Designing an antibody Fv against ribosomal protein bL28

The target, large ribosomal subunit protein bL28: MSRVCDITGQGKSFGNKVSHSNRKTKRTYLVNLHNVTLLSDILNRKFKFKVSSRTLRTIDYKGGFDLYLLNTSSRKLTDKAQKIKKLVKNAVAKGVKVSL

The starting Fv: VH: EVQLVESGGGLVQPGGSLRLSCAASGFKIGYRSMNWVRQAPGKGLEWVGEIRSKLRGSTTHYAESVKGRFTISRDDSKNSLYLQMNSLKTEDTAVYYCAREDSQGFRAPKGLNSRNPWGQGTTVTVSS VL: DIVMTQTPLSLSVTPGQPASISCKSSQSLLSSNGFTYLNWVLQKPGQSPQRLIYEVSNRASGVPDRFSGSGSGTDFTLKISRVEAEDVGVYYCMQSLGPPTFGQGTKLEIK

In silico complex, binder last:
């Protein structure tokens, strides 16, 4: 449970497949999770998550949590992150200014 | 890897103009609020102004000491921040730094999004 | 403008001893989003400023754990549990709730 990224689910390198035709390793699927607090300016809230290094770099590159959620396909997000994305999208649709 | 490099400093007479540049790499400059901060010789740090991220409308704000004389702009295609300084005074003599706002609230661990958000500075001397 | 007041303005510390710097703001730095926008910046001799502490108590990358920040509202403290020679420089508190402003700086020296 605690070994996957709360935002993207990264770190599920084992698990659901009982048989593999390719036994070449997934050992390179390393998970380095960090306890972080992410700020949503649009929601005026902060959230505590365990987030992979890869996801944190992407959030930083995309300009923060709000823009990351808005510009990331829902299928790449966990249920937790999808719920927050929906809140952000709804707030934008209700006229909460992204600029302010 | 986040880097900020200031340039364009030099010697200029009072009443003159100068344009400083800050080249950013490792992030998209329009996605973050950016600041200019200066330090007069032997003095402390003084905020000069900001340009906010695109998300915040790219609005600009200035310290009272520079309002009407300085203009901050950003060129997203060049990933660069600019400070246009007009009607320069001897009191504007300082090292000028650009700095990225770290408004994400990350409690980032070692090595992630924790890079120093300040450039190395460029020196402006206003002297007759 | 939010005024930031540091005390002391100068410290001379024997290596291995603790140091403490106080910073007071003219108004609360707590935002409605739950963040307190108080930061500490270190400028070592001959270098550009570097971020030390953000949001009161969070160390920036590469900052040793002997540095700690604390406080709330208008009163904040930076502590160094055991000062080392590399800690010399000027320490600034800075608020980023409104247009950023800095304290006067505290010069730390080794005696």
């Amino acid at each position: 449970m605690s070994r996957v990224c709360d935002i993207t689910g990264q770190g599920k390198s084992f698990g659901n497949k009982v048989s593999h035709s390719n036994r070449k390793t997934k050992r390179t699927y390393l998970v380095n999770l960090h306890n972080v607090t992410l700020l949503s300016d649009i929601l005026n809230r902060k959230f505590k998550f365990k987030v992979s290094s890869r996801t944190l770099r992407t959030i930083d590159y995309k300009g923060g949590f709000d823009l990351y959620l808005l510009n990331t396909s829902s299928r790449k997000l966990t249920d937790k992150a999808q719920k927050i994305k929906k809140l952000v999208k709804n707030a934008v649709a209700k006229g909460v200014k992204v600029s302010l | 890897e986040v880097q900020l490099v200031e340039s364009g400093g030099g010697l200029v007479q009072p009443g003159g103009s100068l344009r400083l540049s800050c080249a950013a790499s490792g992030f998209k400059i329009g996605y973050r609020s950016m600041n200019w901060v200066r330090q007069a010789p032997g003095k402390g740090l003084e905020w000069v102004g900001e340009i906010r991220s695109k998300l915040r409308g790219s609005t600009t704000h200035y310290a009272e000491s520079v309002k009407g004389r300085f203009t901050i702009s950003r060129d997203d295609s060049k990933n660069s921040l600019y400070l246009q300084m007009n009607s320069l005074k001897t009191e504007d003599t300082a090292v000028y730094y650009c700095a990225r706002e770290d408004s994400q609230g990350f409690r980032a661990p070692k090595g992630l999004n924790s890079r120093n958000p300040w450039g190395q500075g460029t020196t402006v001397t206003v002297s007759s | 403008d939010i005024v930031m007041t540091q005390t002391p303005l100068s410290l001379s510390v024997t290596p291995g001893q603790p140091a403490s710097i106080s910073c007071k703001s003219s108004q609360s730095l707590l935002s409605s989003n739950g963040f307190t926008y108080l930061n500490w910046v270190l400028q070592k001799p001959g270098q550009s400023p570097q971020r030390l502490i953000y949001e009161v108590s969070n160390r920036a990358s590469g900052v040793p754990d002997r540095f700690s920040g604390s406080g709330s509202g208008t009163d904040f403290t930076l502590k160094i549990s055991r000062v080392e020679a590399e800690d010399v420089g000027v320490y600034y508190c800075m608020q980023s709730l409104g247009p950023p402003t800095f304290g006067q700086g505290t010069k730390l020296e080794i005696k």

The site includes target strand residues H34 to L39 and N44 to K46, and helical residues such as L56, I59, D60 and L67. Binder residues carry the prefix VH or VL, and all others belong to the target. Numbering runs sequentially along each chain, without an antibody scheme.

Every structure and outcome here is a model's prediction, not a laboratory measurement. Each design is made from, and compared with, the best so far, called the incumbent.

Problem. VH G26, in CDR-H1, grazes Y61. What is the predicted binding outcome of VH G26→R?

Solution. No meaningful shift. Arginine also only grazes Y61, apparently finding no partner for its charge. The starting Fv remains the incumbent.

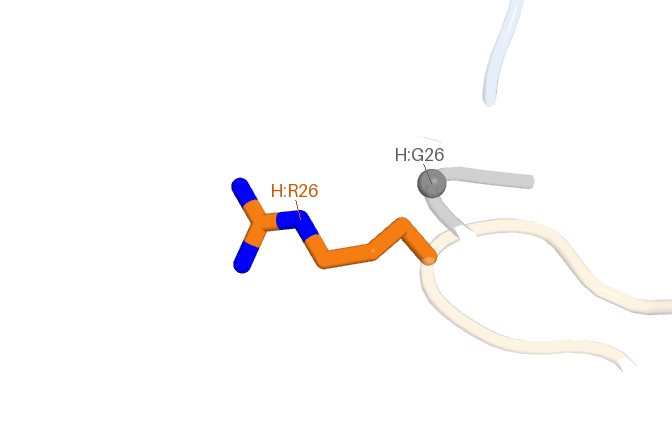
VH G26→R, with no target residue near enough to draw; close-ups show old side chains gray, new ones orange and target residues blue. The close-ups each come from a single predicted structure, whose polar contacts are dashed; the description keeps to bonds found in a majority of the models.

Problem. VH F106, in CDR-H3, rests against L38, L56 and I59. Is VH F106→V predicted to improve on the incumbent?

Solution. No, they are roughly equal, and the incumbent stays. Valine reaches only L38, which suggests that this hydrophobic patch does not require an aromatic ring.

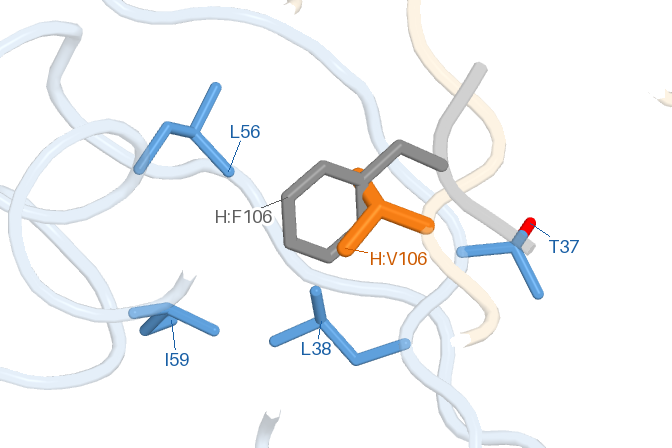
VH F106→V beside T37, L38, L56 and I59.

Problem. Back at the fringe near Y61, which way does predicted affinity move with VH G26→F?

Solution. It stays about level. The ring merely brushes Y61, so this position probably lies too far out to matter much.

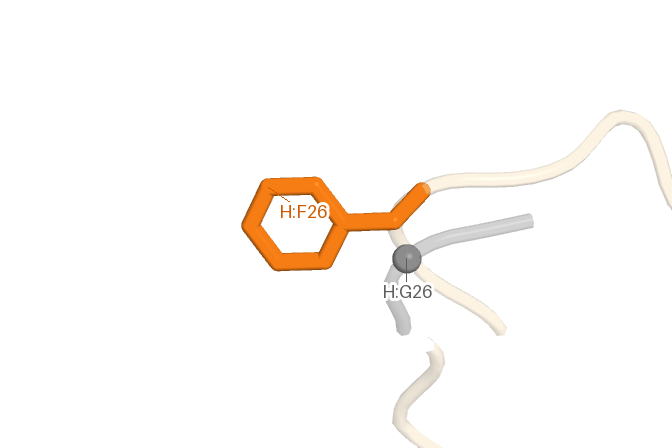
VH G26→F, with no target residue in range.

Problem. VH R32, in CDR-H1, forms a salt bridge with D60 and hydrogen-bonds to its backbone. VH R100, in CDR-H3, has no lasting target contact. Do VH R32→T and VH R100→P cost any binding?

Solution. Yes, the predicted loss is large, and the Fv cannot be placed reliably. Threonine cannot form the salt bridge and proline may distort the loop's base, so either could be responsible.

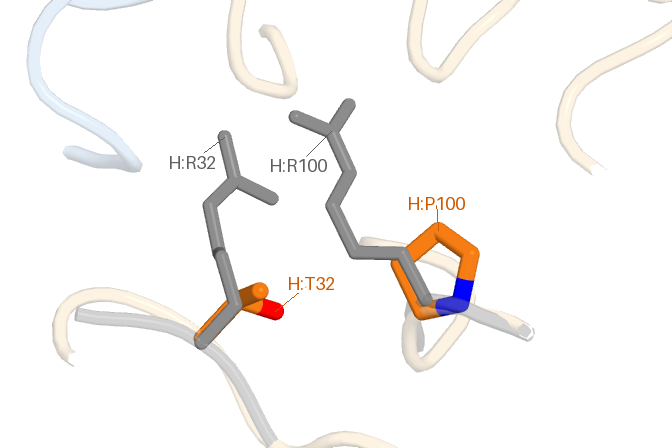
VH R32→T and VH R100→P, with the old binder overlaid on the new pose and no target residue in range.

Problem. VH K28 skims Y61, VH L112 in CDR-H3 meets H34, S53 and R57, and VL N33 in CDR-L1 lies against L39. Which way do VH K28→T, VH L112→F and VL N33→S shift affinity?

Solution. Downward; affinity is expected to drop. No dependable pose emerges, so contacts cannot single out a cause.

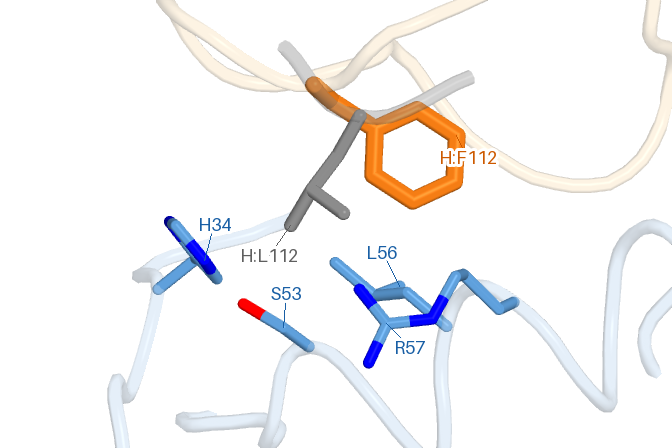
VH L112→F among H34, S53, L56 and R57.

Problem. With VH G26 grazing Y61 and VL N33 touching L39, what is the binding outcome of VH G26→Y plus VL N33→E?

Solution. A large predicted reduction, with the pose uncertain. Since VH G26 tolerates other bulky replacements, suspicion falls on placing a charge beside hydrophobic L39.

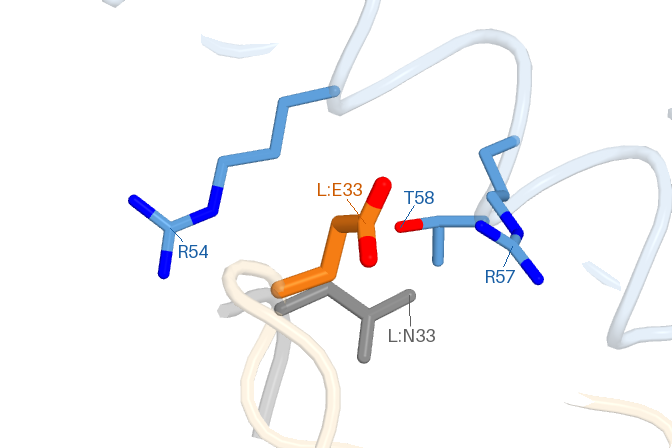
VL N33→E near R54, R57 and T58, with the old binder overlaid on the new pose.

Problem. VH S103, in CDR-H3, makes no regular contact, while VL N33 touches L39. Are VH S103→T and VL N33→D together predicted to be an improvement?

Solution. No, a step backward, with no settled pose. Aspartate is shaped like asparagine, so its charge is a plausible cause, though the threonine may contribute.

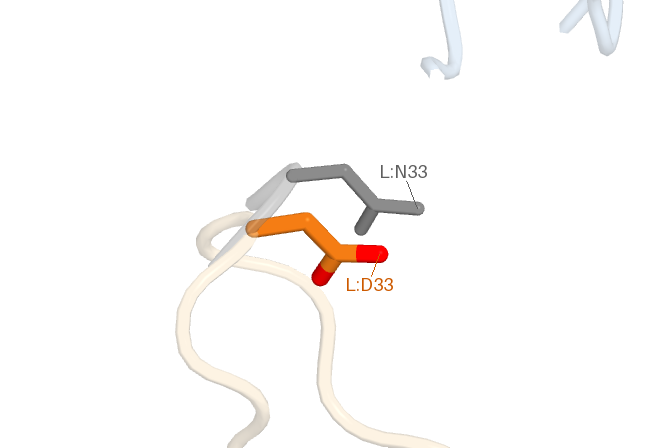
VL N33→D, with the old binder overlaid on the new pose and no target residue in range.

Problem. VH R32 pairs with D60, and VL F35 in CDR-L1 leans on L39. Which way does affinity move with VH R32→Y and VL F35→Q?

Solution. Downward, in the prediction. The new contacts are uncertain, but giving up a charge pair and a hydrophobic ring could each hurt.

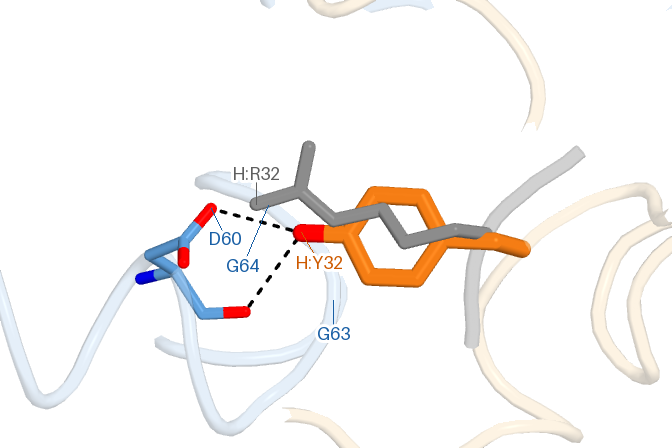
VH R32→Y beside D60, G63 and G64.

Problem. VH L55, in CDR-H2, nestles against L67 and V98, while VH K28 brushes Y61 and VH Q104 brushes G64. Do VH K28→T, VH L55→F and VH Q104→S cost anything?

Solution. Yes, predicted binding weakens and the placement becomes unreliable. Phenylalanine may crowd the leucine's niche, but this design does not isolate it.

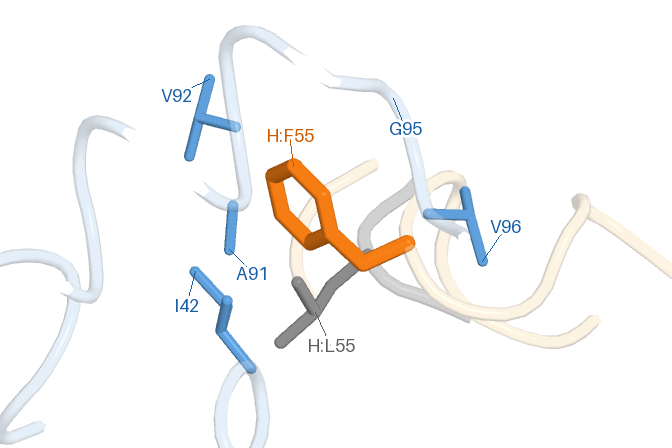
VH L55→F near I42, A91, V92 and V96, with the old binder overlaid on the new pose.

Problem. VH L55 contacts L67 and V98, and neighbouring VH R56 forms a salt bridge with D41. In which direction do VH L55→I and VH R56→S shift affinity?

Solution. Downward; modelled affinity falls, with no trustworthy pose. Serine may be too short to reach the target, or isoleucine's branching may fit poorly.

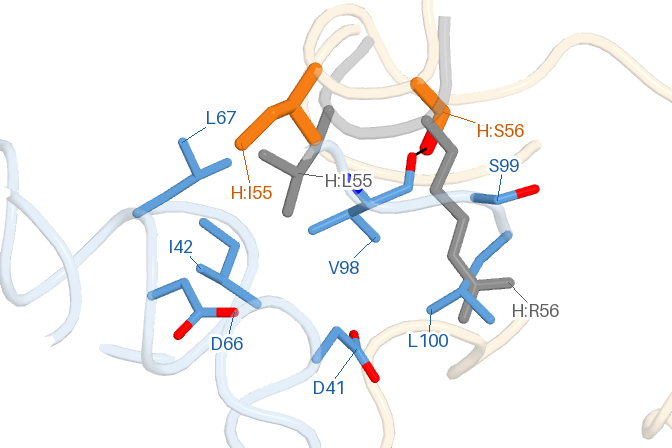
VH L55→I and VH R56→S near D41, I42, L67 and V98.

Problem. VH L112 meets H34, S53 and R57, while VH S114 has no persistent contact. What is the binding outcome of VH L112→Y with VH S114→P?

Solution. A predicted improvement, making this the incumbent. Tyrosine lies against L56 and R57 and hydrogen-bonds to their backbones, while proline grazes D60. VH R32 loses its bond to the D60 backbone. The hydroxyl may anchor CDR-H3 and proline may stiffen it, but their shares are unknown.

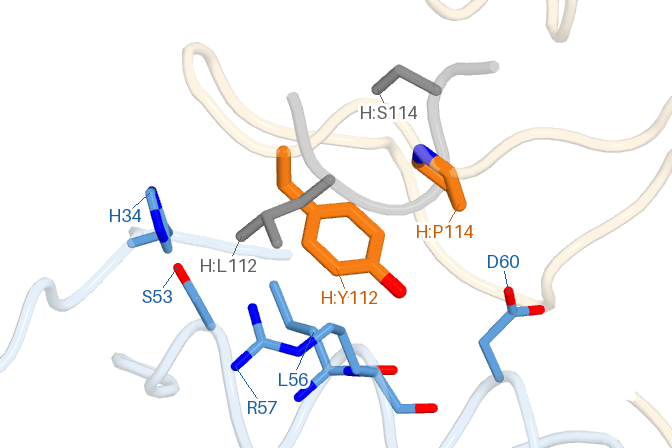
VH L112→Y and VH S114→P beside H34, L56, R57 and D60.

Problem. VH Y31, in CDR-H1, now covers K62 and L67. Is VH Y31→Q predicted to beat the incumbent?

Solution. No, it is a step backward, and the pose is unresolved. Flexible, polar glutamine probably cannot replace the ring's broad packing surface.

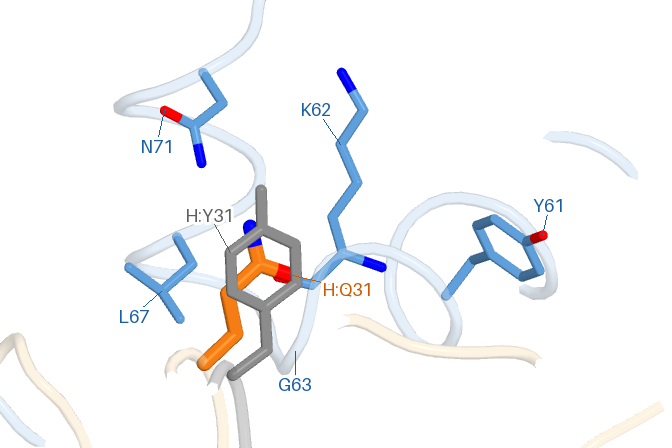
VH Y31→Q near Y61, K62, G63 and L67.

Problem. VH R32 retains its D60 salt bridge and touches G63. Which way does affinity move with VH R32→N?

Solution. Downward, as computed. Asparagine holds no stable contact. VH R100 takes up a bridge to D60, VH Y31 reaches G63, and the VL G34 backbone bonds to K46, yet these apparently cannot make up for the original arginine's reach and charge.

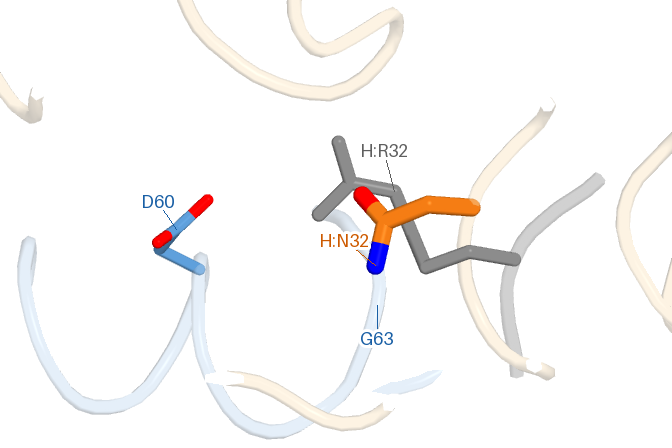
VH R32→N beside D60 and G63.

Problem. VH R56 pairs with D41 and touches V98, VH Q104 skims D60 and G64, and VH F106 covers L38, L56 and I59. Do VH R56→K, VH Q104→N and VH F106→I cost any binding?

Solution. No, predicted binding gains, and all three enter the incumbent. Lysine gives up the salt bridge and lies along V98 and L100. Asparagine hydrogen-bonds to D60, and isoleucine keeps the ring's partners while adding D60. VH Y31 replaces VH R32 against G63, and VH P109 leaves V36 and L56. A closer fit around D60 may explain the gain, but no single substitution can be credited.

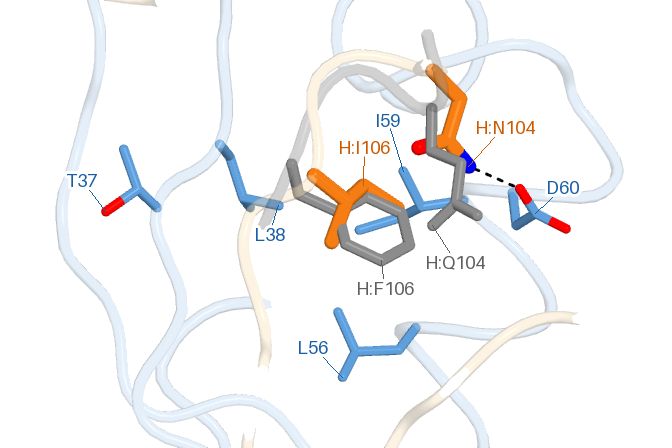
VH F106→I and VH Q104→N beside L38, L56, I59 and D60.

Problem. VL F35 now contacts T37, L39 and K46. In which direction does VL F35→W shift affinity?

Solution. Upward; predicted affinity rises greatly, and this becomes the incumbent. Tryptophan keeps only L39, so its own contacts do not explain the gain. Elsewhere, VH N104 adds a bond to the D60 backbone and contact with G63, and VH Y112 trades packing against L56 for H34. VH R107 stops packing against T37 and escapes the like charge of K46. The larger ring may thus help by reseating CDR-H3.

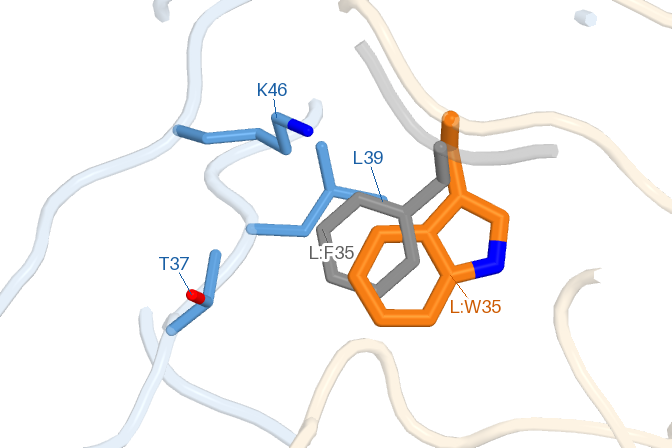
VL F35→W beside T37, L39 and K46.

Problem. VL N33 sits against L39 and N44. What is the binding outcome of VL N33→W?

Solution. A predicted reduction. Tryptophan meets L39 and K46, with a backbone hydrogen bond to K46, and VH Y112 regains L56. However, VH N104 loses G63 and its bond to the D60 backbone, and VH P109 leaves H34. Bulk here seems to unsettle CDR-H3.

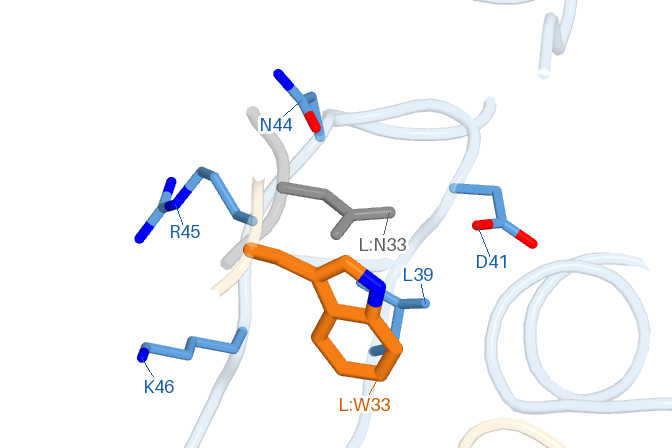
VL N33→W near L39, D41, N44 and K46.

The best design carries VH R56→K, VH Q104→N, VH F106→I, VH L112→Y, VH S114→P and VL F35→W. It is predicted to bind far better than the start, with a confidently modelled interface.

Its sequence: VH: EVQLVESGGGLVQPGGSLRLSCAASGFKIGYRSMNWVRQAPGKGLEWVGEIRSKLKGSTTHYAESVKGRFTISRDDSKNSLYLQMNSLKTEDTAVYYCAREDSNGIRAPKGYNPRNPWGQGTTVTVSS VL: DIVMTQTPLSLSVTPGQPASISCKSSQSLLSSNGWTYLNWVLQKPGQSPQRLIYEVSNRASGVPDRFSGSGSGTDFTLKISRVEAEDVGVYYCMQSLGPPTFGQGTKLEIK

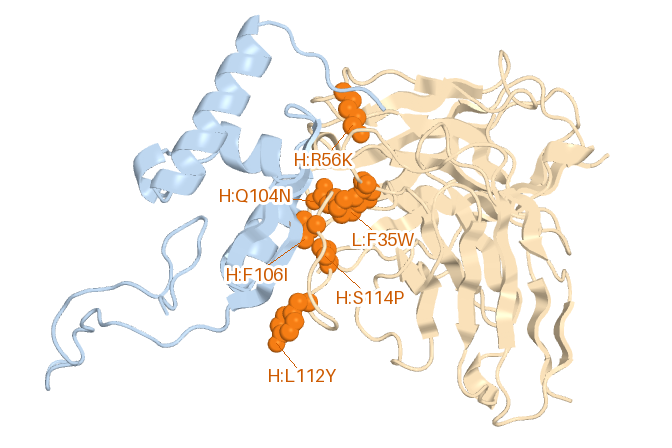
The final complex, with the target pale blue, the binder pale orange and side chains that differ from the start as orange spheres.

The predictions favor surrounding D60 with a long cation at VH 32 and a short hydrogen-bonding amide at VH 104, with VH P114 alongside. Packing comes from an aromatic ring at VH 31 over K62 and L67, leucine at VH 55 against I42 and L67, and a hydrophobic residue at VH 106 against L38 and I59. VH K56 meets V98 and VH Y112 meets H34, though neither is tested alone. Along the strand, the backbones of VH G105 and VH R107 bond to L39 and T37, and tryptophan at VL 35, over L39, gives the clearest predicted gain from one substitution.

The predictions also favor keeping VL N33, since every design replacing it fares worse, although only tryptophan is tried alone. They argue against removing the VH 31 ring or the VH 32 arginine and, less firmly, against altering VH L55. Enlarging VH G26 offers no predicted benefit.